Substitutions in a minibinder against a UspA domain-containing protein

The target is a UspA domain-containing protein from an Actinomycetota bacterium, or possibly one domain of it. Its site spans β-strands, neighboring helices and loops.

Target sequence: MTTGNEPNLNEGSPRLTTFVVGVDVSPESLYSLDLAAAIGAPHDVKLVVVHVRTHPGSLGFTPGAAGEYEKSMHEVDDLVHVEVSKRLADYSGESTVVMRDGHVGHELLDVAEEVDADLVIIGHRSHGPVRDAILGSAAASTVHHSHRSVLVAIPPRVGD

Starting binder, 63 residues: MSEIYVEPDNEKITLEEFLKFLKTAPDGEYIAKFRRKDYIQILRFEKKGKGVFGISPEKEKIN

Modelled complex:
């Protein structure tokens, strides 16, 4: 069963609907993961969970800051893995976690292209009285540049 | 088996049909209901071109 190219074409469709979900450790991004799982679980959707590290590269990096920065990045990576594992512990479909570095919208859409995602899901924090800039730059960039449907998950406001 | 309904037409559709709906439907406001074993996940969203905006759905308990 593990042989060469496309050995199981006759079994029917092994093709899985695939969602790409952008996460960090913010409540709004974890909300987007919860929503993706809720939509996808009944249909065995493959979840490709992407965390994009937005670190400075060459900007203002100093020897002491390098150590603190790396420690923070490991802590965030660990938190992402822990939160994703907890939230997907009972998820019936396939899931994987992908770490990228760079611009959130750009890297997210690159992964979406690599896996031929059917839907891209990203979180966004709702601003109460200010509506004109309610999309964060990552969400706005993703929506603007995507050829694929993008679901921007907006958690309910406190008091709603 | 989970079922998906999209209002205002209240039509039961498959996930593949829902994803096509997101691509092709007119801009506007919609409600999608995703029936799960013990609750219904409700997604209220606004379709704008390829951007689909969702709000945290209410959950309605089943039984």
């Amino acid at each position: 069963m593990t042989t060469g190219n496309e050995p199981n074409l006759n079994e029917g469709s092994p093709r899985l609907t695939t969602f790409v979900v952008g996460v960090d450790v913010s409540p709004e991004s974890l909300y987007s993961l919860d929503l993706a799982a809720a939509i996808g679980a009944p249909h065995d959707v493959k979840l490709v969970v992407v965390h994009v590290r937005t670190h400075p590269g060459s900007l203002g990096f100093t020897p002491g800051a390098a150590g603190e920065y790396e420690k923070s990045m490991h802590e965030v990576d660990d938190l992402v893995h822990v939160e994703v594992s907890k939230r997907l512990a009972d998820y019936s479909g396939e899931s994987t976690v992908v770490m990228r570095d760079g611009h959130v919208g750009h890297e997210l859409l690159d992964v979406a292209e690599e896996v031929d995602a059917d839907l891209v899901i990203i979180g966004h924090r709702s601003h109460g009285p200010v509506r004109d800039a309610i999309l964060g730059s990552a969400a706005a960039s993703t929506v603007h540049h995507s050829h694929r449907s993008v679901l921007v998950a907006i958690p309910p406001r406190v008091g709603d | 088996m989970s079922e998906i309904y999209v209002e205002p037409d209240n039509e039961k559709i498959t996930l593949e049909e829902f994803l096509k709906f997101l691509k092709t439907a007119p801009d506007g406001e919609y409600i999608a209901k995703f029936r799960r074993k013990d609750y219904i996940q409700i997604l209220r969203f606004e379709k704008k071109g390829k951007g689909v905006f969702g709000i945290s759905p209410e959950k309605e308990k089943i039984n």

All structures and outcomes here are computed rather than measured, so real binding may differ. Each candidate is made from, and compared with, the incumbent, the best design so far. Substitutions are always in the binder.

1. Q: Suppose we introduce glutamate in place of Ser2 and alanine in place of Leu22. What happens to binding? A: Predicted binding decreases, and no reliable pose emerges. Loop residue Ser2 has no steady contact, while helical Leu22 grazes target Leu119 and Ser149. Such sparse contacts do not explain the loss.

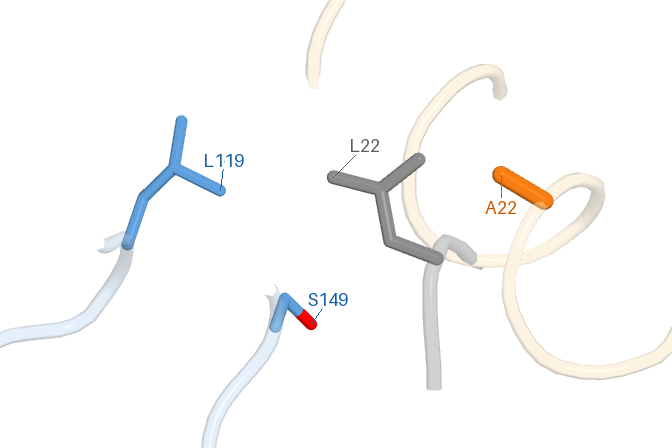
Alanine in place of Leu22 near target Leu119 and Ser149, with the old side chain gray, the new orange and target residues blue. In every panel, a dashed line is a polar contact in that particular model; the text goes by what most predictions agree on, which may be fewer bonds.

2. Q: Are phenylalanine in place of Leu15 and alanine in place of Gly54 bad news for binding? A: No, good news: predicted binding rises, and both carry forward. On the binder's helix, Leu15 meets target Thr17 and His43, whereas phenylalanine reaches Phe19, Ile39, His43 and Val45, a largely hydrophobic patch suited to a ring. Strand position 54 keeps its backbone hydrogen bonds with target Val152 and Ile154 and adds contact with Leu151. Either substitution could be responsible.

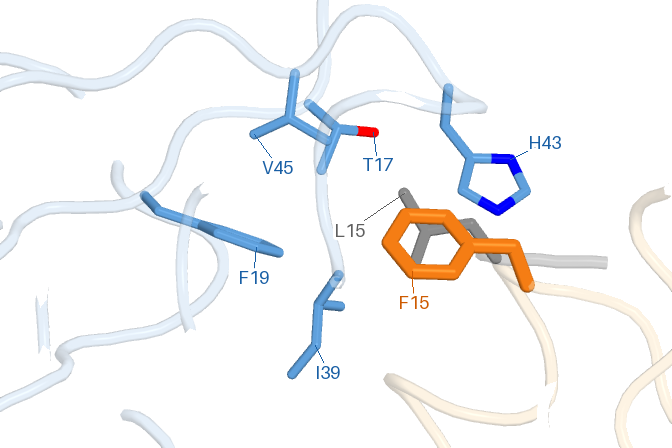
Phenylalanine in place of Leu15, near target Phe19, Ile39, His43 and Val45.

3. Q: Are alanine in place of Leu22 and lysine in place of Arg36 harmful or helpful to the complex? A: Very harmful, the prediction says. In the incumbent, Leu22 rests on target Leu119, while strand residue Arg36 touches target Pro42 and hydrogen-bonds to Ala38's backbone. The candidate cannot be placed confidently, so the cause stays open.

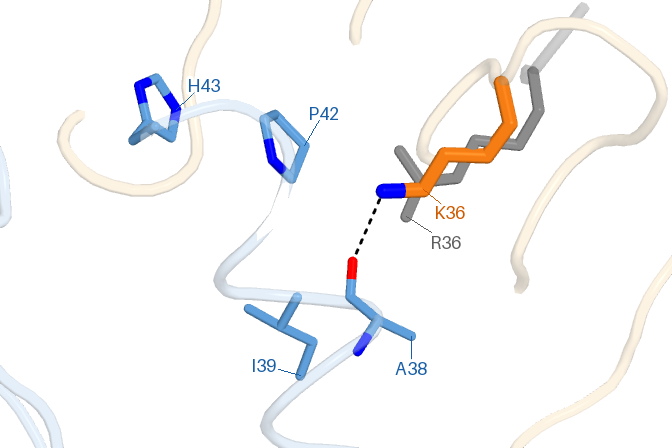
Lysine in place of Arg36, near target Ala38 and Pro42.

4. Q: What happens to binding with isoleucine in place of Arg36? A: Predicted binding increases, making this the incumbent. The hydrogen bond to target Ala38 goes, but contact with Pro42 remains, and that nonpolar ring plausibly prefers a hydrophobic neighbor. Binder Ser2 also gains contact with target Pro42 and a hydrogen bond to His43, and binder Phe34 meets target Ile39.

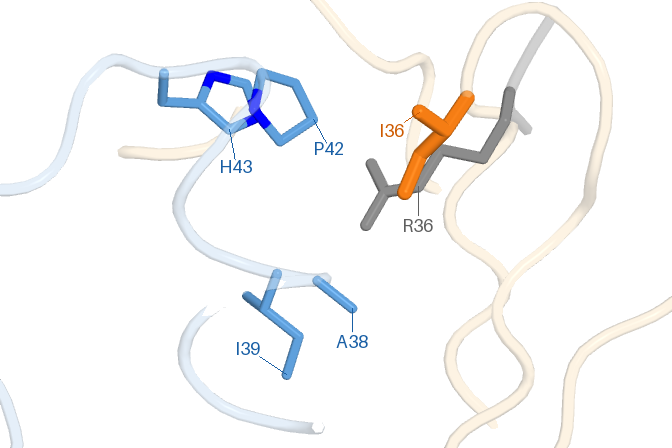
Isoleucine in place of Arg36, near target Ala38 and Pro42.

5. Q: Are leucine in place of Phe15 and asparagine in place of Ala54 bad news? A: Yes, modelled binding suffers badly. Leucine loses target Phe19, Ile39 and Val45. Asparagine hydrogen-bonds to target Tyr31 and Ile154, but the backbone-to-backbone pairing with Ile154 disappears. Both lost burial and weakened strand pairing may contribute.

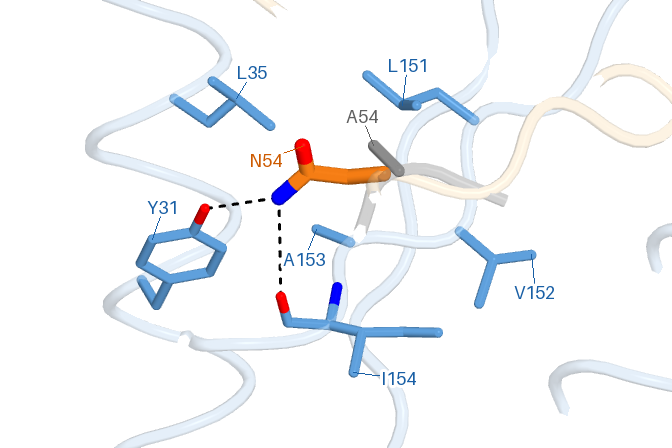
Asparagine in place of Ala54, near target Tyr31, Val152 and Ile154.

6. Q: Do leucine in place of Ser2 and tryptophan in place of Lys59 harm or help the complex? A: They are predicted to harm it. Position 2 loses target Pro42 and its hydrogen bond to His43, while strand position 59 only brushes target Ala38 either way. The binder also shifts, shedding some packing elsewhere.

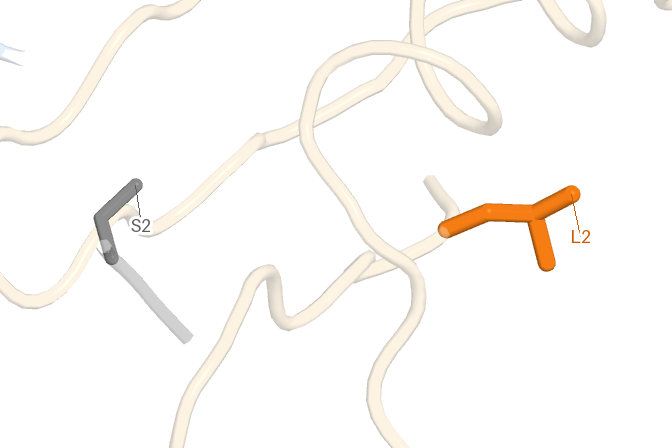
Leucine in place of Ser2, with the old binder laid onto the new pose.

7. Q: Suppose we introduce arginine in place of Val52. What happens? A: Predicted binding decreases sharply, with no dependable pose. Val52 pairs its backbone with target Val150 and Val152 and lies against Leu151. A long, charged side chain probably fits poorly in this hydrophobic seam between strands.

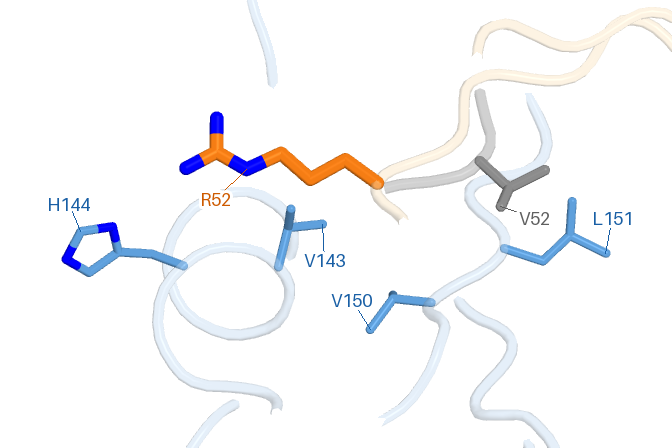
Arginine in place of Val52, overlaid on the earlier pose near target Val150 and Leu151.

8. Q: Are phenylalanine in place of Lys23 and leucine in place of Val52 bad news? A: Yes, computed binding suffers. Helix position 23 stays marginal, near target Ser149. Leucine keeps the strand pairing and adds packing against target Val150, while binder Lys50 loses target Arg148. Valine's β-branched shape may suit the strand better, but neither substitution is isolated.

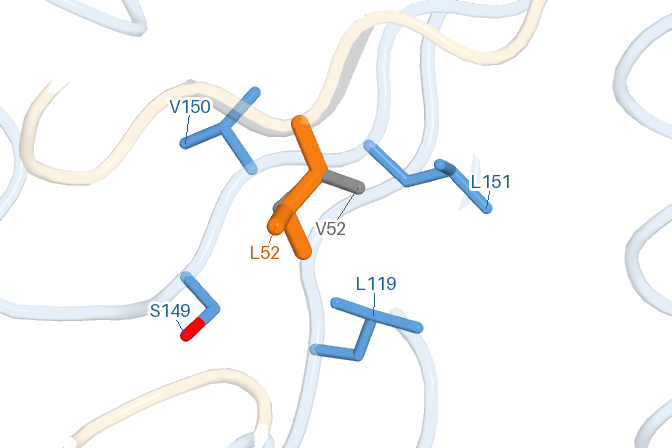
Leucine in place of Val52, near target Val150 and Leu151.

9. Q: Is leucine in place of Pro57 harmful or helpful? A: Helpful in the prediction, and it carries forward. This strand position gives up its contacts with target Tyr31 and keeps Leu35. Binder Met1 and Gln41 gain hydrogen bonds to the backbones of target Pro42 and Ala38, respectively, though some packing elsewhere is lost. The benefit may be indirect.

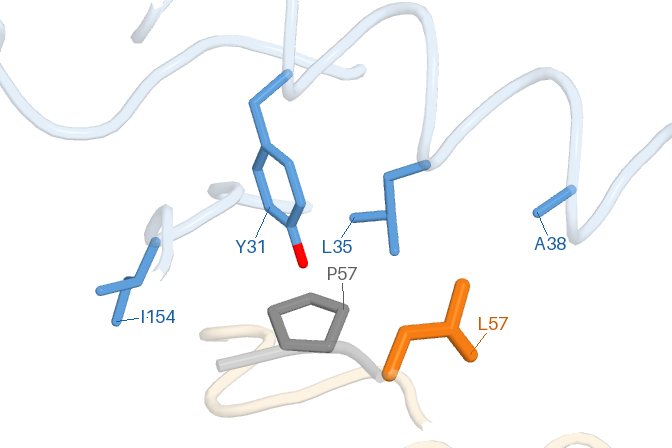
Leucine in place of Pro57, near target Tyr31 and Leu35.

10. Q: What happens with leucine in place of Gln41, phenylalanine in place of Gly51 and tyrosine in place of Phe53? A: Predicted binding increases, and all three strand substitutions join the incumbent. Where glycine hardly reaches the target, Phe51 covers its Val143, His144, Val150 and Val152. Leu41 stays against target Ala38 without the hydrogen bond, and Tyr53 trades target Leu135 for Ile154. Binder Glu46 gains a salt bridge with target Arg131. Hydrophobic burial at position 51 is a plausible cause, though untested alone.

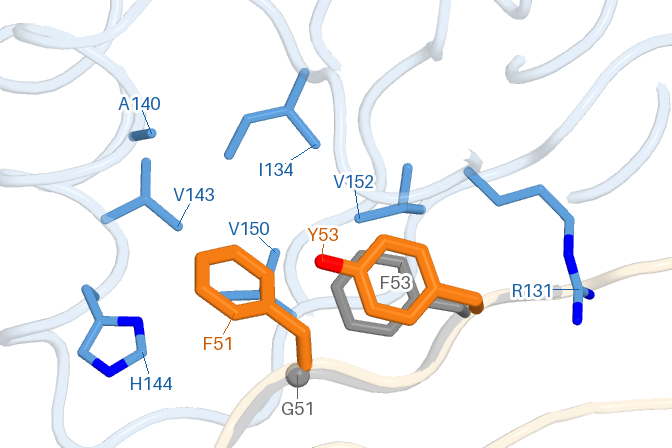
Tyrosine in place of Phe53 and phenylalanine in place of Gly51, near target Val143, His144, Val150 and Val152.

11. Q: On this incumbent, is arginine in place of Val52 bad news? A: Yes, predicted binding suffers severely. Valine's pairing with target Val150 and Val152 again gives way to an uncertain pose. The added packing next door apparently cannot compensate for arginine beside target Leu151.

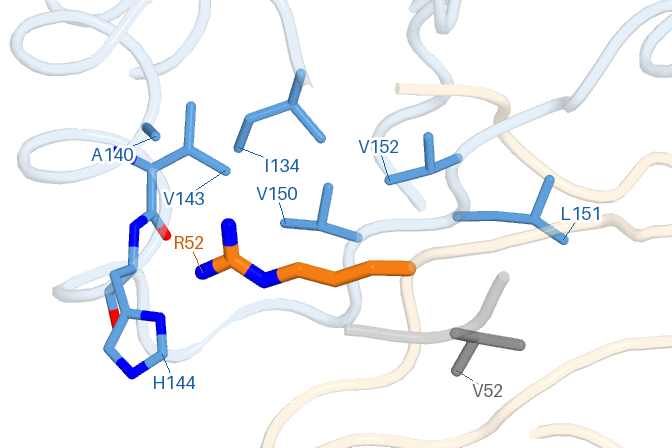
Arginine in place of Val52, overlaid on the earlier pose near target Val150, Leu151 and Val152.

12. Q: Is phenylalanine in place of Tyr53 harmful or helpful? A: Neither; the prediction is roughly neutral, and tyrosine stays. Both rings contact target Val152 and Ile154, so the hydroxyl seems dispensable. The salt bridge to target Arg131 disappears at little apparent cost.

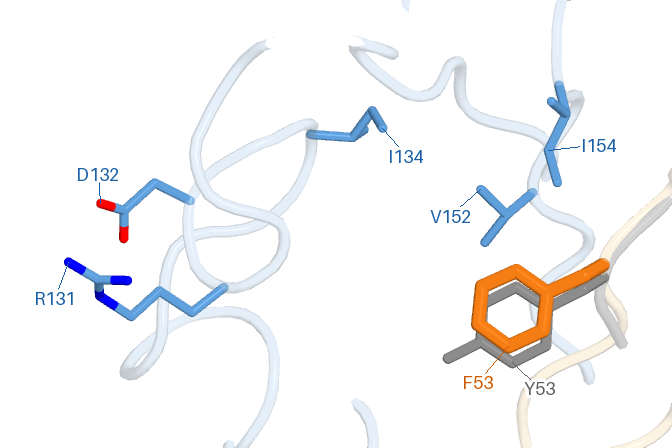
Phenylalanine in place of Tyr53, near target Arg131, Val152 and Ile154.

13. Q: Suppose we introduce only leucine in place of Phe15. What happens? A: Predicted binding decreases. Leucine touches target Thr17 and His43 but gives up Phe19, Ile39 and Val45. This isolates position 15 and suggests that the larger ring fills the hydrophobic patch better.

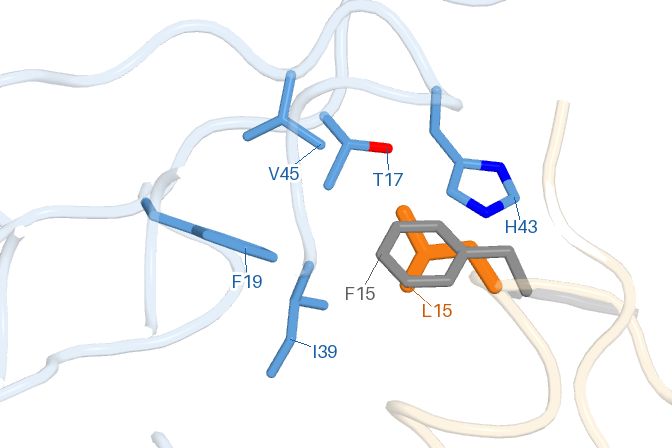
Leucine in place of Phe15, near target Thr17, Phe19, Ile39, His43 and Val45.

14. Q: Is tyrosine in place of Ile55 bad news? A: No, it's neutral news for predicted binding, and isoleucine stays. This strand position moves from target Arg131 to Ile154, and binder Glu46 loses its salt bridge. The exchanges may roughly cancel.

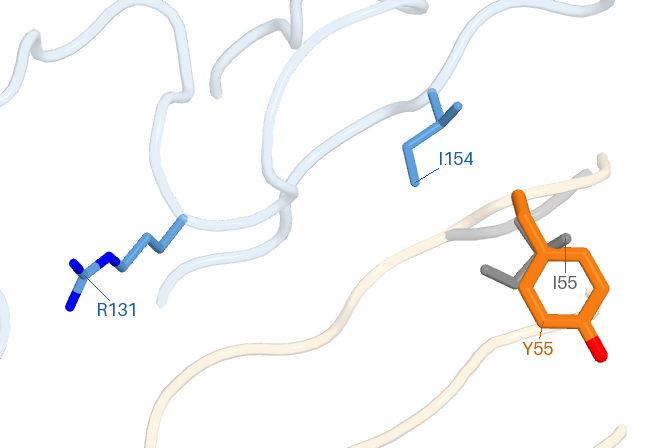
Tyrosine in place of Ile55, near target Arg131 and Ile154.

15. Q: Is phenylalanine in place of Leu57 harmful or helpful? A: Harmful, as modelled. Leucine touches only target Leu35, while the ring also reaches Tyr31, Asp34 and Ala38. The salt bridge to target Arg131 goes, but neutral candidates lose it too. The contacts leave this decline unexplained.

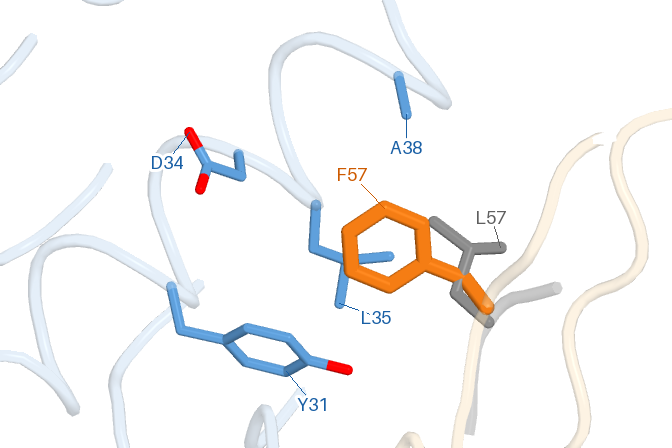
Phenylalanine in place of Leu57, near target Tyr31, Asp34, Leu35 and Ala38.

16. Q: What happens with leucine in place of Ser2, isoleucine in place of Phe34 and phenylalanine in place of Val52? A: Predicted binding decreases steeply, leaving no trustworthy pose. In the incumbent, Ser2 hydrogen-bonds to target His43, strand residue Phe34 meets target Ile39, and Val52 pairs with the target's strand. Bulk at position 52 may disturb that pairing, but any of the three could contribute.

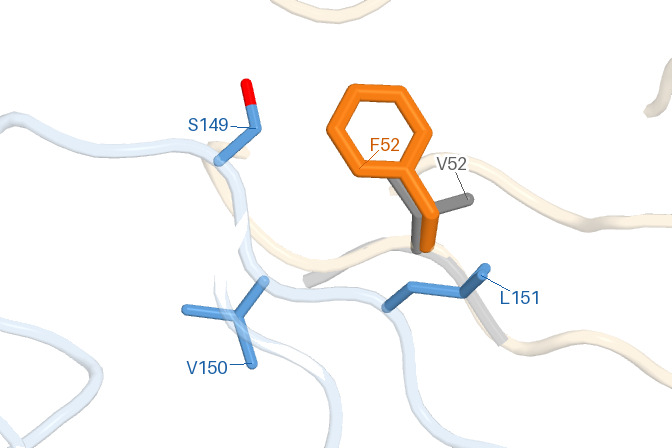
Phenylalanine in place of Val52, near target Ser149, Val150 and Leu151.

17. Q: Is tryptophan in place of Phe51 bad news? A: No, predicted binding stays about level, and phenylalanine remains. Tryptophan keeps target Val143, Val150 and Val152 and exchanges His144 for Leu135. Either ring seems to cover this nonpolar surface adequately.

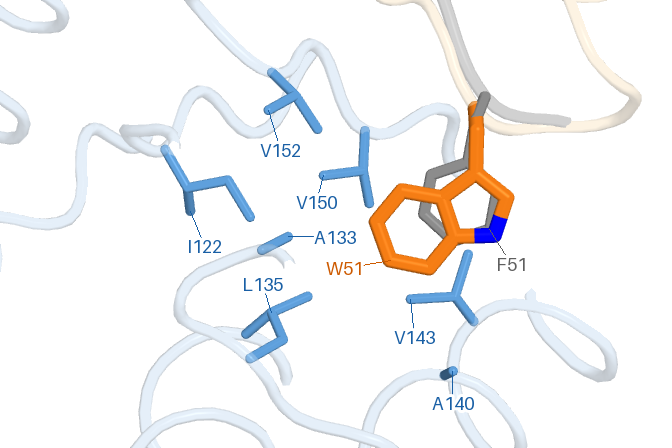
Tryptophan in place of Phe51, near target Leu135, Val143, Val150 and Val152.

The best design is candidate 10, which has a confidently modelled interface and is predicted to bind far better than the start. Its substitutions give it Phe15, Ile36, Leu41, Phe51, Tyr53, Ala54 and Leu57.

Final sequence: MSEIYVEPDNEKITFEEFLKFLKTAPDGEYIAKFRIKDYILILRFEKKGKFVYAISLEKEKIN

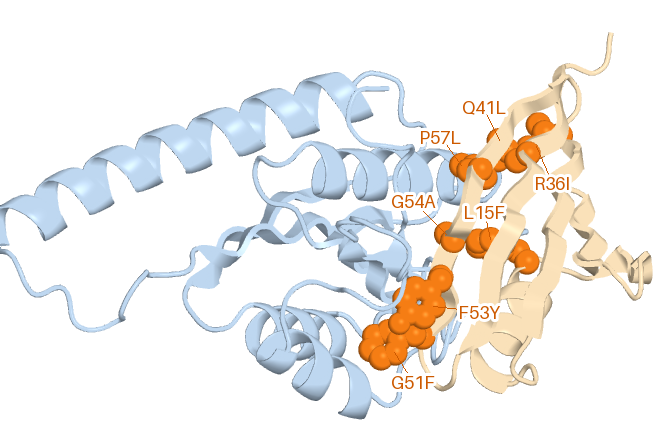
The final complex, with the target pale blue, the binder pale orange and side chains that differ from the start as orange spheres.

The predictions favor a binder strand whose backbone pairs with target Val150, Val152 and Ile154, with compact, nonpolar valine at binder position 52 and alanine at 54. Aromatic rings flank the valine: phenylalanine or tryptophan at 51, and tyrosine or phenylalanine at 53. They also favor phenylalanine at 15 against target Phe19, Ile39 and Val45, isoleucine at 36 against target Pro42, and leucine at 57 against target Leu35.

The predictions disfavor arginine at binder position 52 strongly, and also leucine at 15 and phenylalanine at 57. Larger hydrophobic residues at 52, asparagine at 54 and replacements for binder Ser2 or Leu22 are suspect, though they are tried only in combinations.